Tuning a nanobody against a MarR family regulator

The target, a MarR family DNA-binding transcriptional regulator from Actinomycetes: MRKEAEHARIDDQLCFALYSASLAVSGAYRAMLKQHGLTYPQYLAMLALWERDGCSVAELGSALRLESSTLSPMLKRLEALTLVSRRRSRDDERVTLLTVTPRGWLLEAAVTPVREEIESSTGLDAEAFAALRESLFVLRDRFA

The starting binder, a nanobody numbered sequentially along its chain: EVQLVESGGGLVQAGGSLRLSCVASGILSDTKATAWYRQPPGNERDWVATIADDETEYADSVKGRFTVSRDNAKNTLYLQMNSLEPEDTATYYCWDSKERIWGQGTLVTVSS

Backbone model:
Amino acid sequence: MRKEAEHARIDDQLCFALYSASLAVSGAYRAMLKQHGLTYPQYLAMLALWERDGCSVAELGSALRLESSTLSPMLKRLEALTLVSRRRSRDDERVTLLTVTPRGWLLEAAVTPVREEIESSTGLDAEAFAALRESLFVLRDRFA
Amino acid sequence: EVQLVESGGGLVQAGGSLRLSCVASGILSDTKATAWYRQPPGNERDWVATIADDETEYADSVKGRFTVSRDNAKNTLYLQMNSLEPEDTATYYCWDSKERIWGQGTLVTVSS
Repeated sequence: MRKEAEHARIDDQLCFALYSASLAVSGAYRAMLKQHGLTYPQYLAMLALWERDGCSVAELGSALRLESSTLSPMLKRLEALTLVSRRRSRDDERVTLLTVTPRGWLLEAAVTPVREEIESSTGLDAEAFAALRESLFVLRDRFA
Repeated sequence: EVQLVESGGGLVQAGGSLRLSCVASGILSDTKATAWYRQPPGNERDWVATIADDETEYADSVKGRFTVSRDNAKNTLYLQMNSLEPEDTATYYCWDSKERIWGQGTLVTVSS
């Protein structure tokens, strides 16, 4: 007697749920991001920098969970868009600090209504929205 | 505790002018950008104008008619609104990039 193969339907797979949800969410931002010449990872970098203006490249990499090889081209692009500037730390010349430019701050204000609209489109009230986000962070931290 | 308080709204005839103020309490001295938004009756909130340092940006619908300015010593953001149109009727909110908070809003009604 042949053992029946166990099928995990793709919709039963946590990995696919995360993958497809990430694609759907990033796709919702696409029109807004295209209008501003940004990719989704570049937008996430700006979100982190708007919170932590003046942080180091290393701190940004930790916050985004990105290696320097991925981060360096992103930062070059953000600098070319005049959204971020880089300088060496006066305390340690091996440390590069990141400053959001006035243009970078104008961007935050311009995109805020679109972000709010996209978040509203989830259909989640504030409590459910926060609960989902926290569950995703718990999952993330288990695989760190 | 940080609060934003908008004022200067009211009823005005088309073609008129109003100046809105947004006074910040507390620790906004190191904020990077402040902005005005508006929510017309029954509609979503729209971006109006932003100031960051000396850089300003305006929504197309208000360019040439509205001017945003900031007095850092008074912790106050201003919106000068000229040549008002009935379509400018909305509740106007200020917003701060440091705390990412909204004020309570001030109602502007432009009658024809």

The site is helical. It centres on the target's P102 to P113, where hydrophobic W105, L106 and A109 sit among charged R103 and E108, with the target's W50 nearby. The nanobody meets it with all three CDR loops and some framework. Every structure and binding effect here is a computational prediction, not a measurement.

Each design makes its swaps in the incumbent, the best binder so far, and is compared with it.

1. A35T+S97L. In the binder, A35 (CDR1) grazes the target's A109, and S97 (CDR3) rests against its W105. What should these swaps do to predicted engagement? Result: probably much weaker engagement. The model finds no reliable placement for the binder. Both side chains grow, so crowding is plausible, though neither can be singled out.

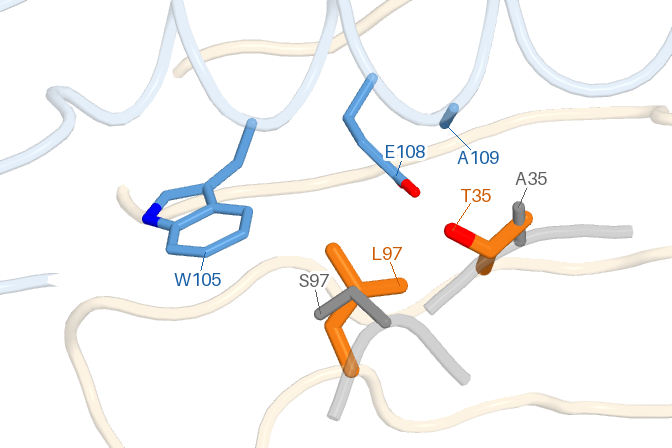
S97L and A35T near target W105, E108 and A109, with old side chains gray, new ones orange and target residues blue. In every panel, a dashed line is a polar contact in that particular model; the discussion ignores those that don't recur across predictions.

2. T50S+I51K+E55L. In CDR2, T50 contacts the target's L106 and A109, I51 brushes L106, and E55 touches P102 while forming a salt bridge with R103. Would this design be preferred over the incumbent? Result: yes, it is predicted to bind better, and becomes the incumbent. L55 lies against target P102, R103 and L106, while S50 and K51 make only faint contact. Broader nonpolar contact may outweigh the lost salt bridges, both to R103 and from binder K32 to target D53.

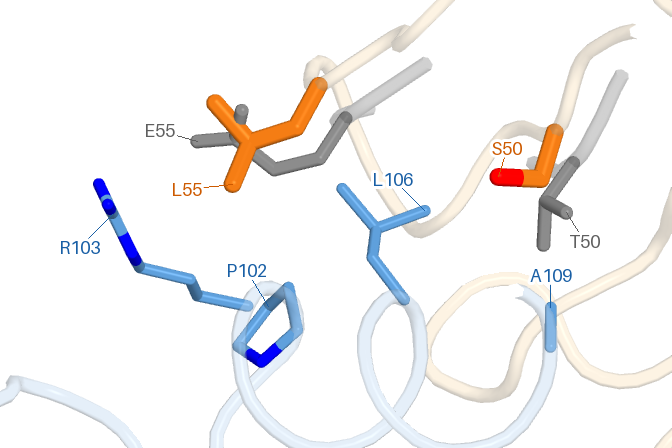
E55L and T50S beside target P102, R103, L106 and A109.

3. K51P+L55V+R100G. K51 skims the target's L106, and L55 covers P102, R103 and L106. R100, in CDR3, leans on target W50, hydrogen-bonds to its backbone and pairs with E108. Is tighter binding predicted? Result: no, it is expected to be far weaker. No dependable complex emerges. Glycine cannot replace arginine's interactions, but proline in a strand and a shorter residue 55 could also hurt.

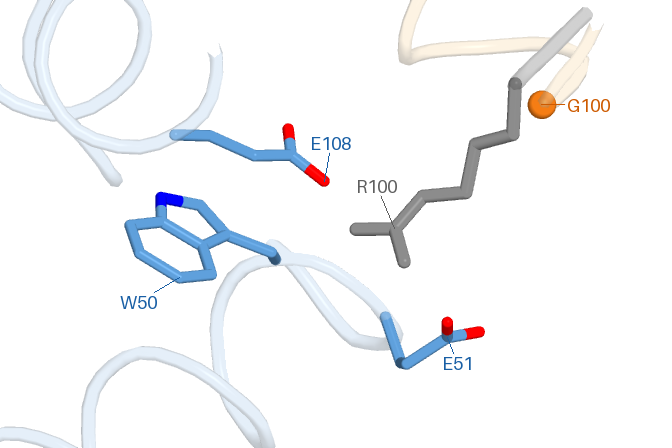
R100G laid onto the earlier design's pose, with target W50, E51 and E108.

4. A35M+S50F+A52P. A35 lightly meets the target's A109, S50 grazes L106 and A109, and A52 (CDR2) nestles against P102 and L106. How should engagement respond? Result: it is predicted to fall sharply. The binder's position is left uncertain. Two bulky side chains and a rigid proline may be more than this close-fitting face can accept.

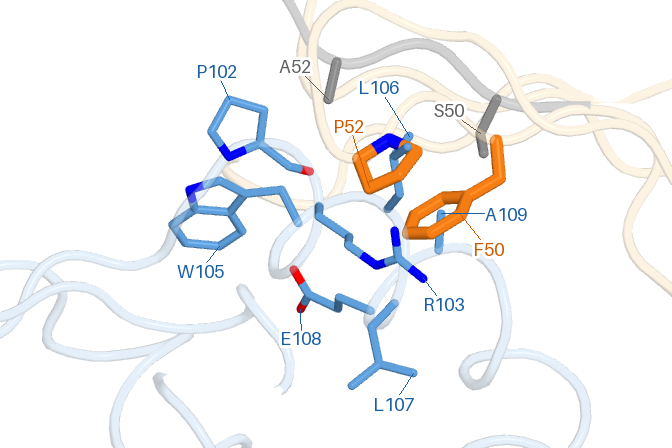
A52P and S50F laid onto the earlier pose, near target P102, W105, L106 and A109.

5. K32R+K51I. K32, in CDR1, lies against the target's W105, and K51, whose swap restores the starting residue, brushes L106. Does the model prefer this to the incumbent? Result: yes, predicted binding improves, and both swaps carry forward. R32 and I51 touch the same partners as before, so the contacts do not explain the gain. Arginine's flat, charged tip may suit the tryptophan ring, or isoleucine may steady its strand.

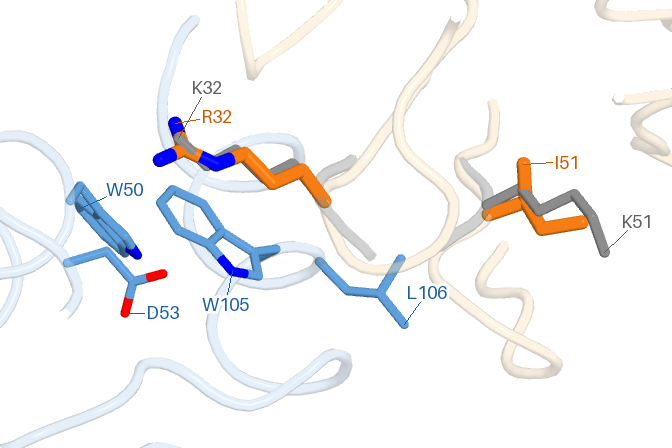
K32R and K51I with target W50, D53, W105 and L106.

6. D30S+S50T+L55E. D30, in CDR1, has no lasting target contact. S50 skims the target's L106 and A109, and L55 spans P102, R103 and L106. Should this bind more tightly? Result: no, computed binding is much weaker. S30 stays unengaged, T50 presses on L106 and A109, and E55 regains the R103 salt bridge. However, binder positions 33, 55 and 57 all lose target L106, suggesting that covering this leucine is worth more than the charge pair.

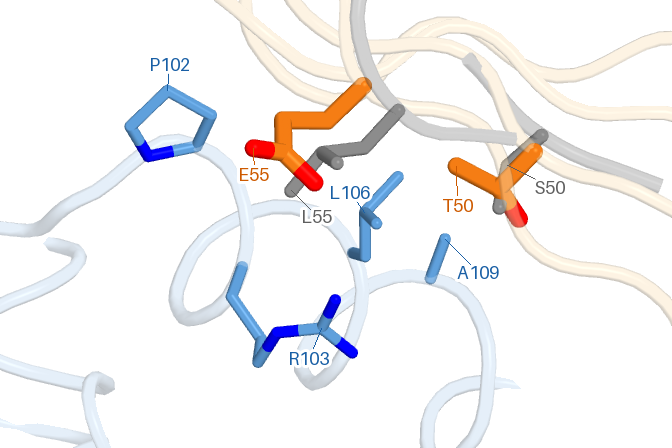
L55E and S50T beside target P102, R103, L106 and A109.

7. A35S+S97I. A35 just reaches the target's A109, and S97 now only grazes W105 and E108. What happens to predicted engagement? Result: it is probably much weaker. S35 stays in faint contact, while I97 presses on target E108 and A109. Binder T31 and K98 gain contacts, but R32 loses W105, A33 loses L106, and framework Y37 loses its hydrogen bond to the A109 backbone. The larger residue 97 may be prying the interface out of line.

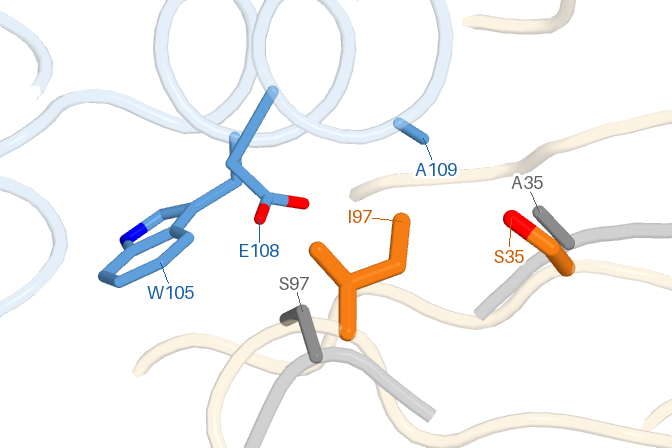
S97I and A35S near target W105, E108 and A109.

8. T31M+W95E+S97R. T31 (CDR1) brushes the target's P102 and W105. In CDR3, W95 rests on E108 and A109, and S97 skims W105 and E108. Would this be favored over the incumbent? Result: no, the incumbent is predicted to bind far better. The model cannot settle on a binding mode. Replacing tryptophan with an acid beside target E108 could be costly, as could more bulk at 97.

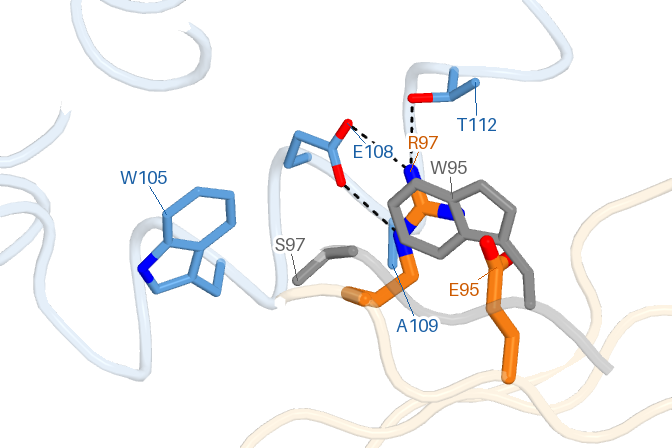
S97R and W95E with target W105, E108, A109 and T112.

9. L55E+S97I. L55 contacts the target's P102, R103 and L106, while S97 lightly touches W105 and E108. Is a tighter complex expected? Result: no, predicted binding is far weaker. No trustworthy pose appears. Each swap has already featured in a losing design, and lost nonpolar contact may compound crowding here.

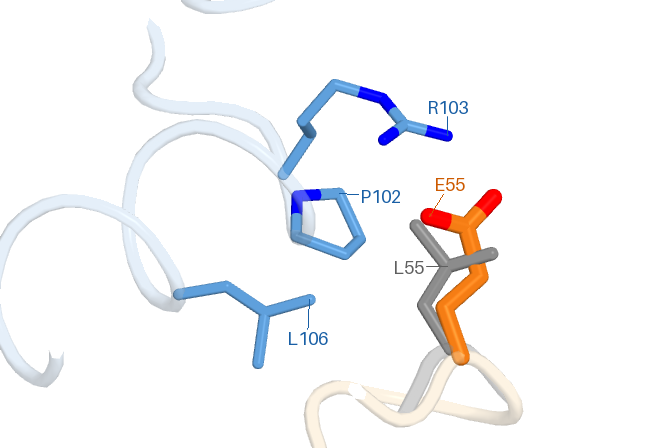
L55E laid onto the earlier pose, beside target P102, R103 and L106.

10. A33L+S50F. A33, in CDR1, sits against the target's W105 and L106, and S50 grazes L106 and A109. Which way should engagement move? Result: it is predicted to weaken. F50 reaches target W105, L106 and A109, but L33 has no stable contact. Despite gains elsewhere, binder A52 loses L106, W95 loses A109, and E57 loses its R103 salt bridge. The added bulk seems to displace its neighbors.

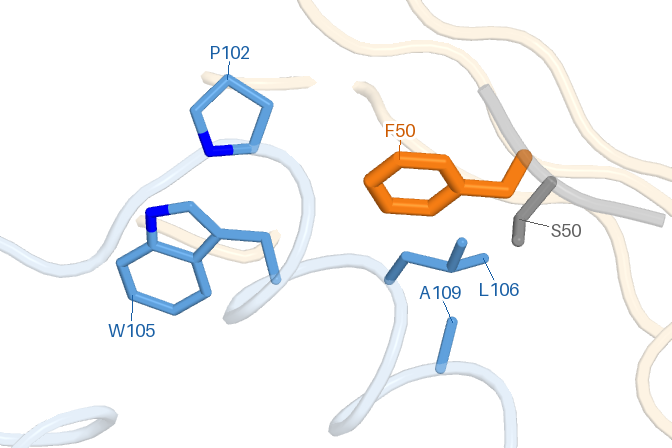
S50F among target P102, W105, L106 and A109.

11. S50G+A52V. S50 skims the target's L106 and A109, and A52 fits against P102 and L106. Would the model choose this design? Result: no, the incumbent is predicted to bind better. G50 retains only a slight touch on L106, and V52 keeps alanine's partners. Binder S97 gains a hydrogen bond to target E108, while binder D53 loses P102. Valine may nudge CDR2 outward, or glycine may loosen it.

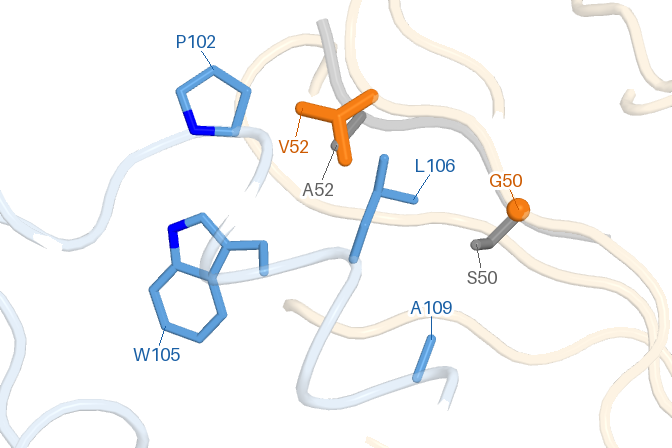
A52V and S50G with target P102, W105, L106 and A109.

12. R32K+A52P. R32 leans on the target's W105, and A52 on P102 and L106. Does predicted binding tighten? Result: no, it becomes much weaker. The binder cannot be placed with confidence. Earlier incumbents carried K32, so suspicion falls mainly on proline, which restricts the backbone and removes its hydrogen-bond donor.

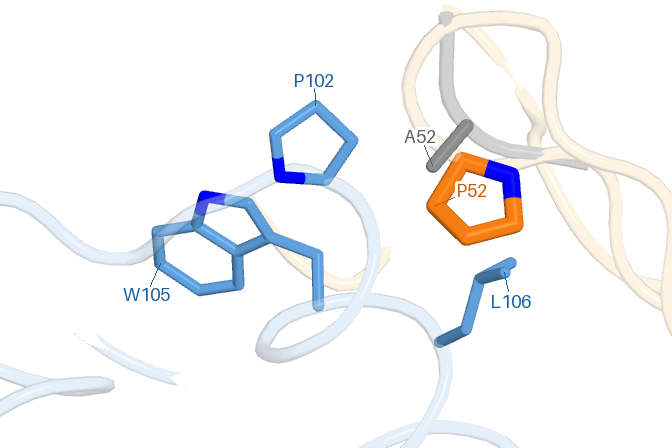
A52P laid onto the earlier pose, near target P102, W105 and L106.

13. A35S+E57M. A35 grazes the target's A109, while E57, in CDR2, touches L106 and forms a salt bridge with R103. What is the predicted effect on engagement? Result: probably stronger engagement, making this the incumbent. S35 still only grazes A109, and M57 keeps L106 without the salt bridge. Binder L55 loses P102, and W95 loses E108 and A109, so the contacts alone do not account for the gain. Methionine may simply suit leucine better than glutamate does. S35's presence here also points to S97I as the trouble in design 7.

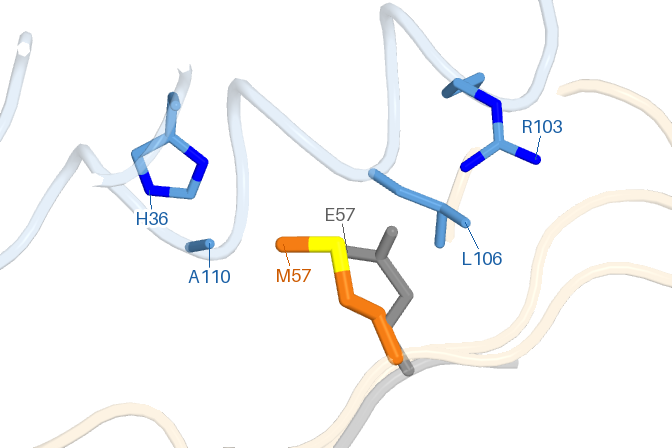
E57M with target H36, R103, L106 and A110.

14. D53A+S97I. The binder's D53, in CDR2, touches the target's P102, and S97 brushes W105 and E108. Is this preferable to the incumbent? Result: no, it is predicted to bind far worse. A53 loses contact, I97 meets target E108 and A109, and the nanobody moves. Binder Y37 trades its backbone hydrogen bond from target A109 to A110, and A33 leaves W105. Isoleucine again looks like a wedge.

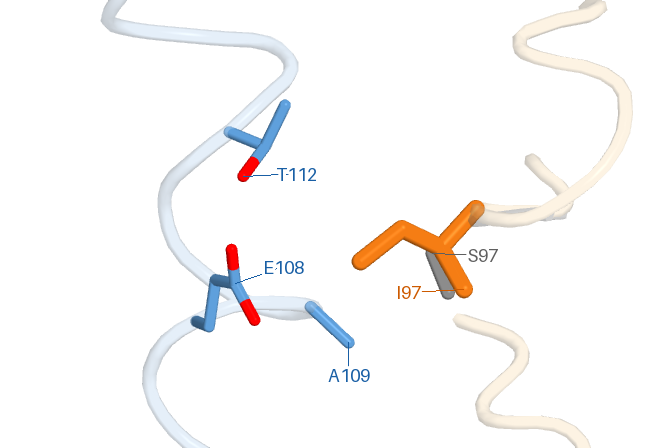
S97I, with the old binder laid onto the new pose, near target E108, A109 and T112.

15. R32E+A33L. R32 and A33 both contact the target's W105, and A33 also meets L106. Should binding be tighter? Result: no, the prediction is much weaker binding. Neither new residue holds a target contact, and the binder repositions, with framework W47 leaving target A109 and P113 for H36. Reversed charge and extra bulk plausibly undo CDR1's hold on W105.

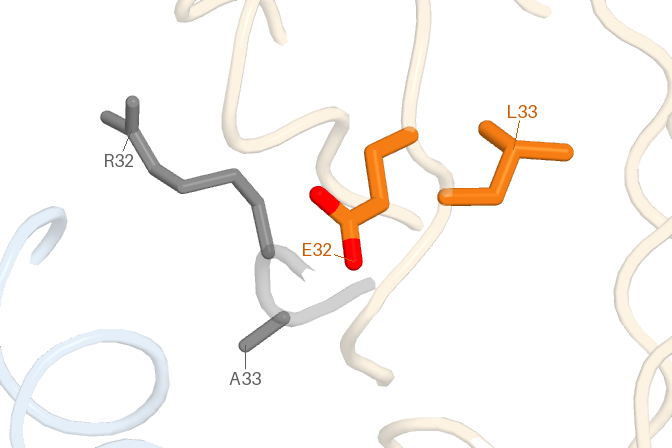
A33L and R32E, with the old binder laid onto the new pose and no target residue close enough to draw.

16. S97I+E99Y. In CDR3, S97 skims the target's W105 and E108, while E99 has no regular partner on the target. How does modelled engagement change? Result: it drops steeply. Y99 finds no partner either, and I97 presses on E108 and A109. The binder slides, taking R32 and A33 off target W105. The recurring pattern implicates isoleucine, although it is never tested alone.

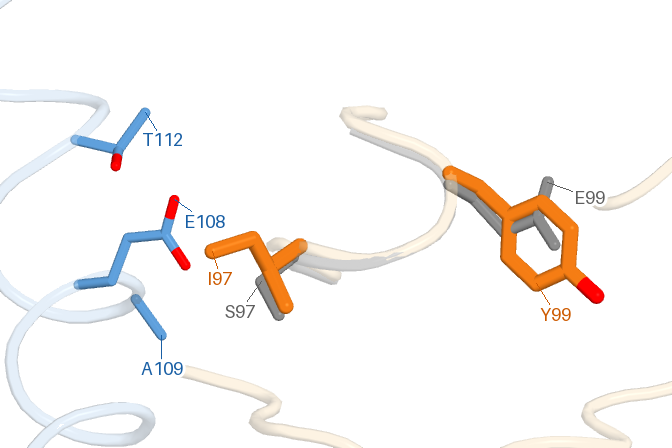
S97I and E99Y, with the old binder laid onto the new pose, near target E108, A109 and T112.

17. D53A+L55E+S97I. Binder D53 contacts the target's P102, L55 now rests on R103, and S97 grazes W105 and E108. Would this replace the incumbent? Result: no, the incumbent is predicted to bind far better. A53 disengages, E55 meets target P102 and L106 without an R103 salt bridge, and I97 meets E108 and A109. The binder moves much as in design 14, so glutamate offers no rescue.

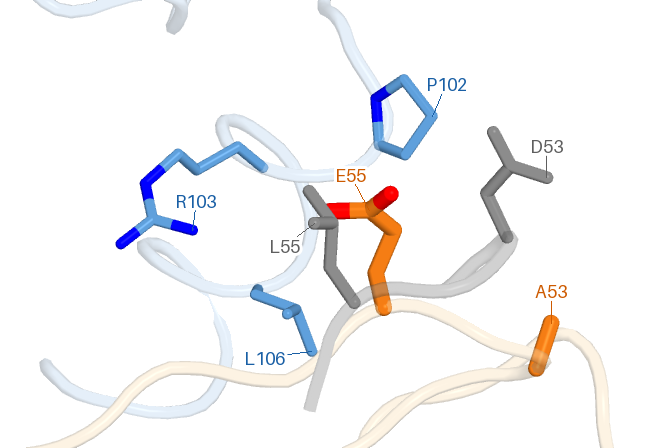
L55E and D53A beside target P102, R103 and L106.

18. I51G+L55Y. I51 brushes the target's L106, and L55 lies along R103. Is tighter binding expected? Result: no, predicted binding is far weaker. G51 still skims L106, and Y55 contacts P102 instead of R103. As the nanobody repositions, its S50 settles against L106, but its A52 and D53 lose P102. Tyrosine may displace those neighbors, while glycine could leave CDR2 less well supported.

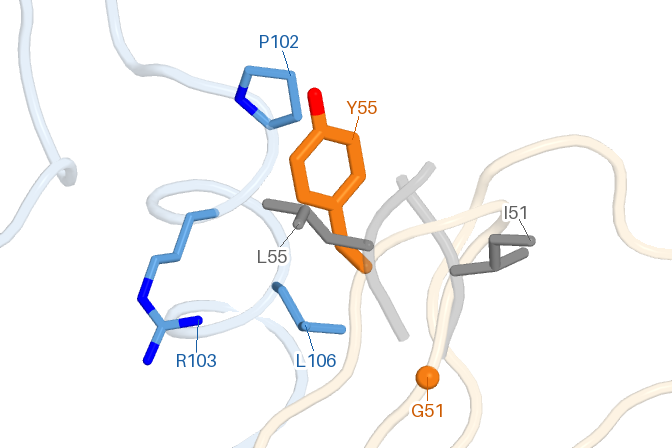
L55Y and I51G beside target P102, R103 and L106.

The best overall is design 13, which differs from the start by K32R+A35S+T50S+E55L+E57M. It is predicted to bind far better than the starting nanobody, with a confidently modelled interface.

Its sequence: EVQLVESGGGLVQAGGSLRLSCVASGILSDTRATSWYRQPPGNERDWVASIADDLTMYADSVKGRFTVSRDNAKNTLYLQMNSLEPEDTATYYCWDSKERIWGQGTLVTVSS

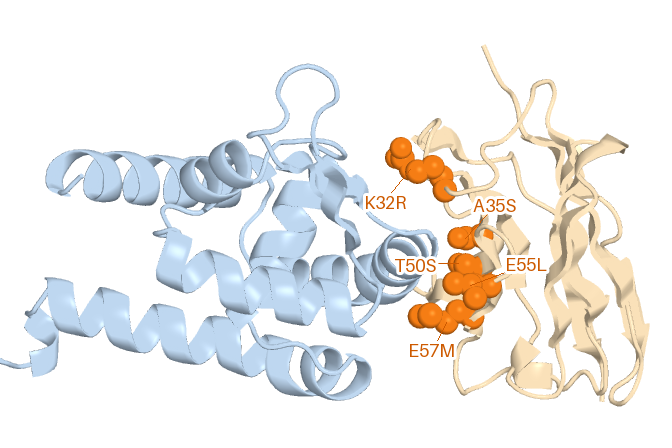
The whole final complex, with the target pale blue, the binder pale orange and side chains that differ from the start as orange spheres.

So what does this target want? The predictions favor a close fit around its P102, W105, L106 and A109. On the binder, that means small residues at 33, 35, 50, 52 and 97, with A33 and A52 in direct contact and serine at the other three. They favor arginine at 32 against target W105, and flexible nonpolar side chains in place of glutamates at 55 and 57, with leucine along target R103 and methionine on L106.

The best model also keeps binder D53 against target P102, R100 paired with target E108, and framework Y37 and W47 around target A109 and P113, with Y37 hydrogen-bonded to the A109 backbone.

The predictions disfavor bulk at 33, 50 and 97, proline or glycine at 50 to 52, and a return to glutamate at 55. Because the swaps always come in combination, these preferences are inferences, best supported where the same pattern recurs, as at 97.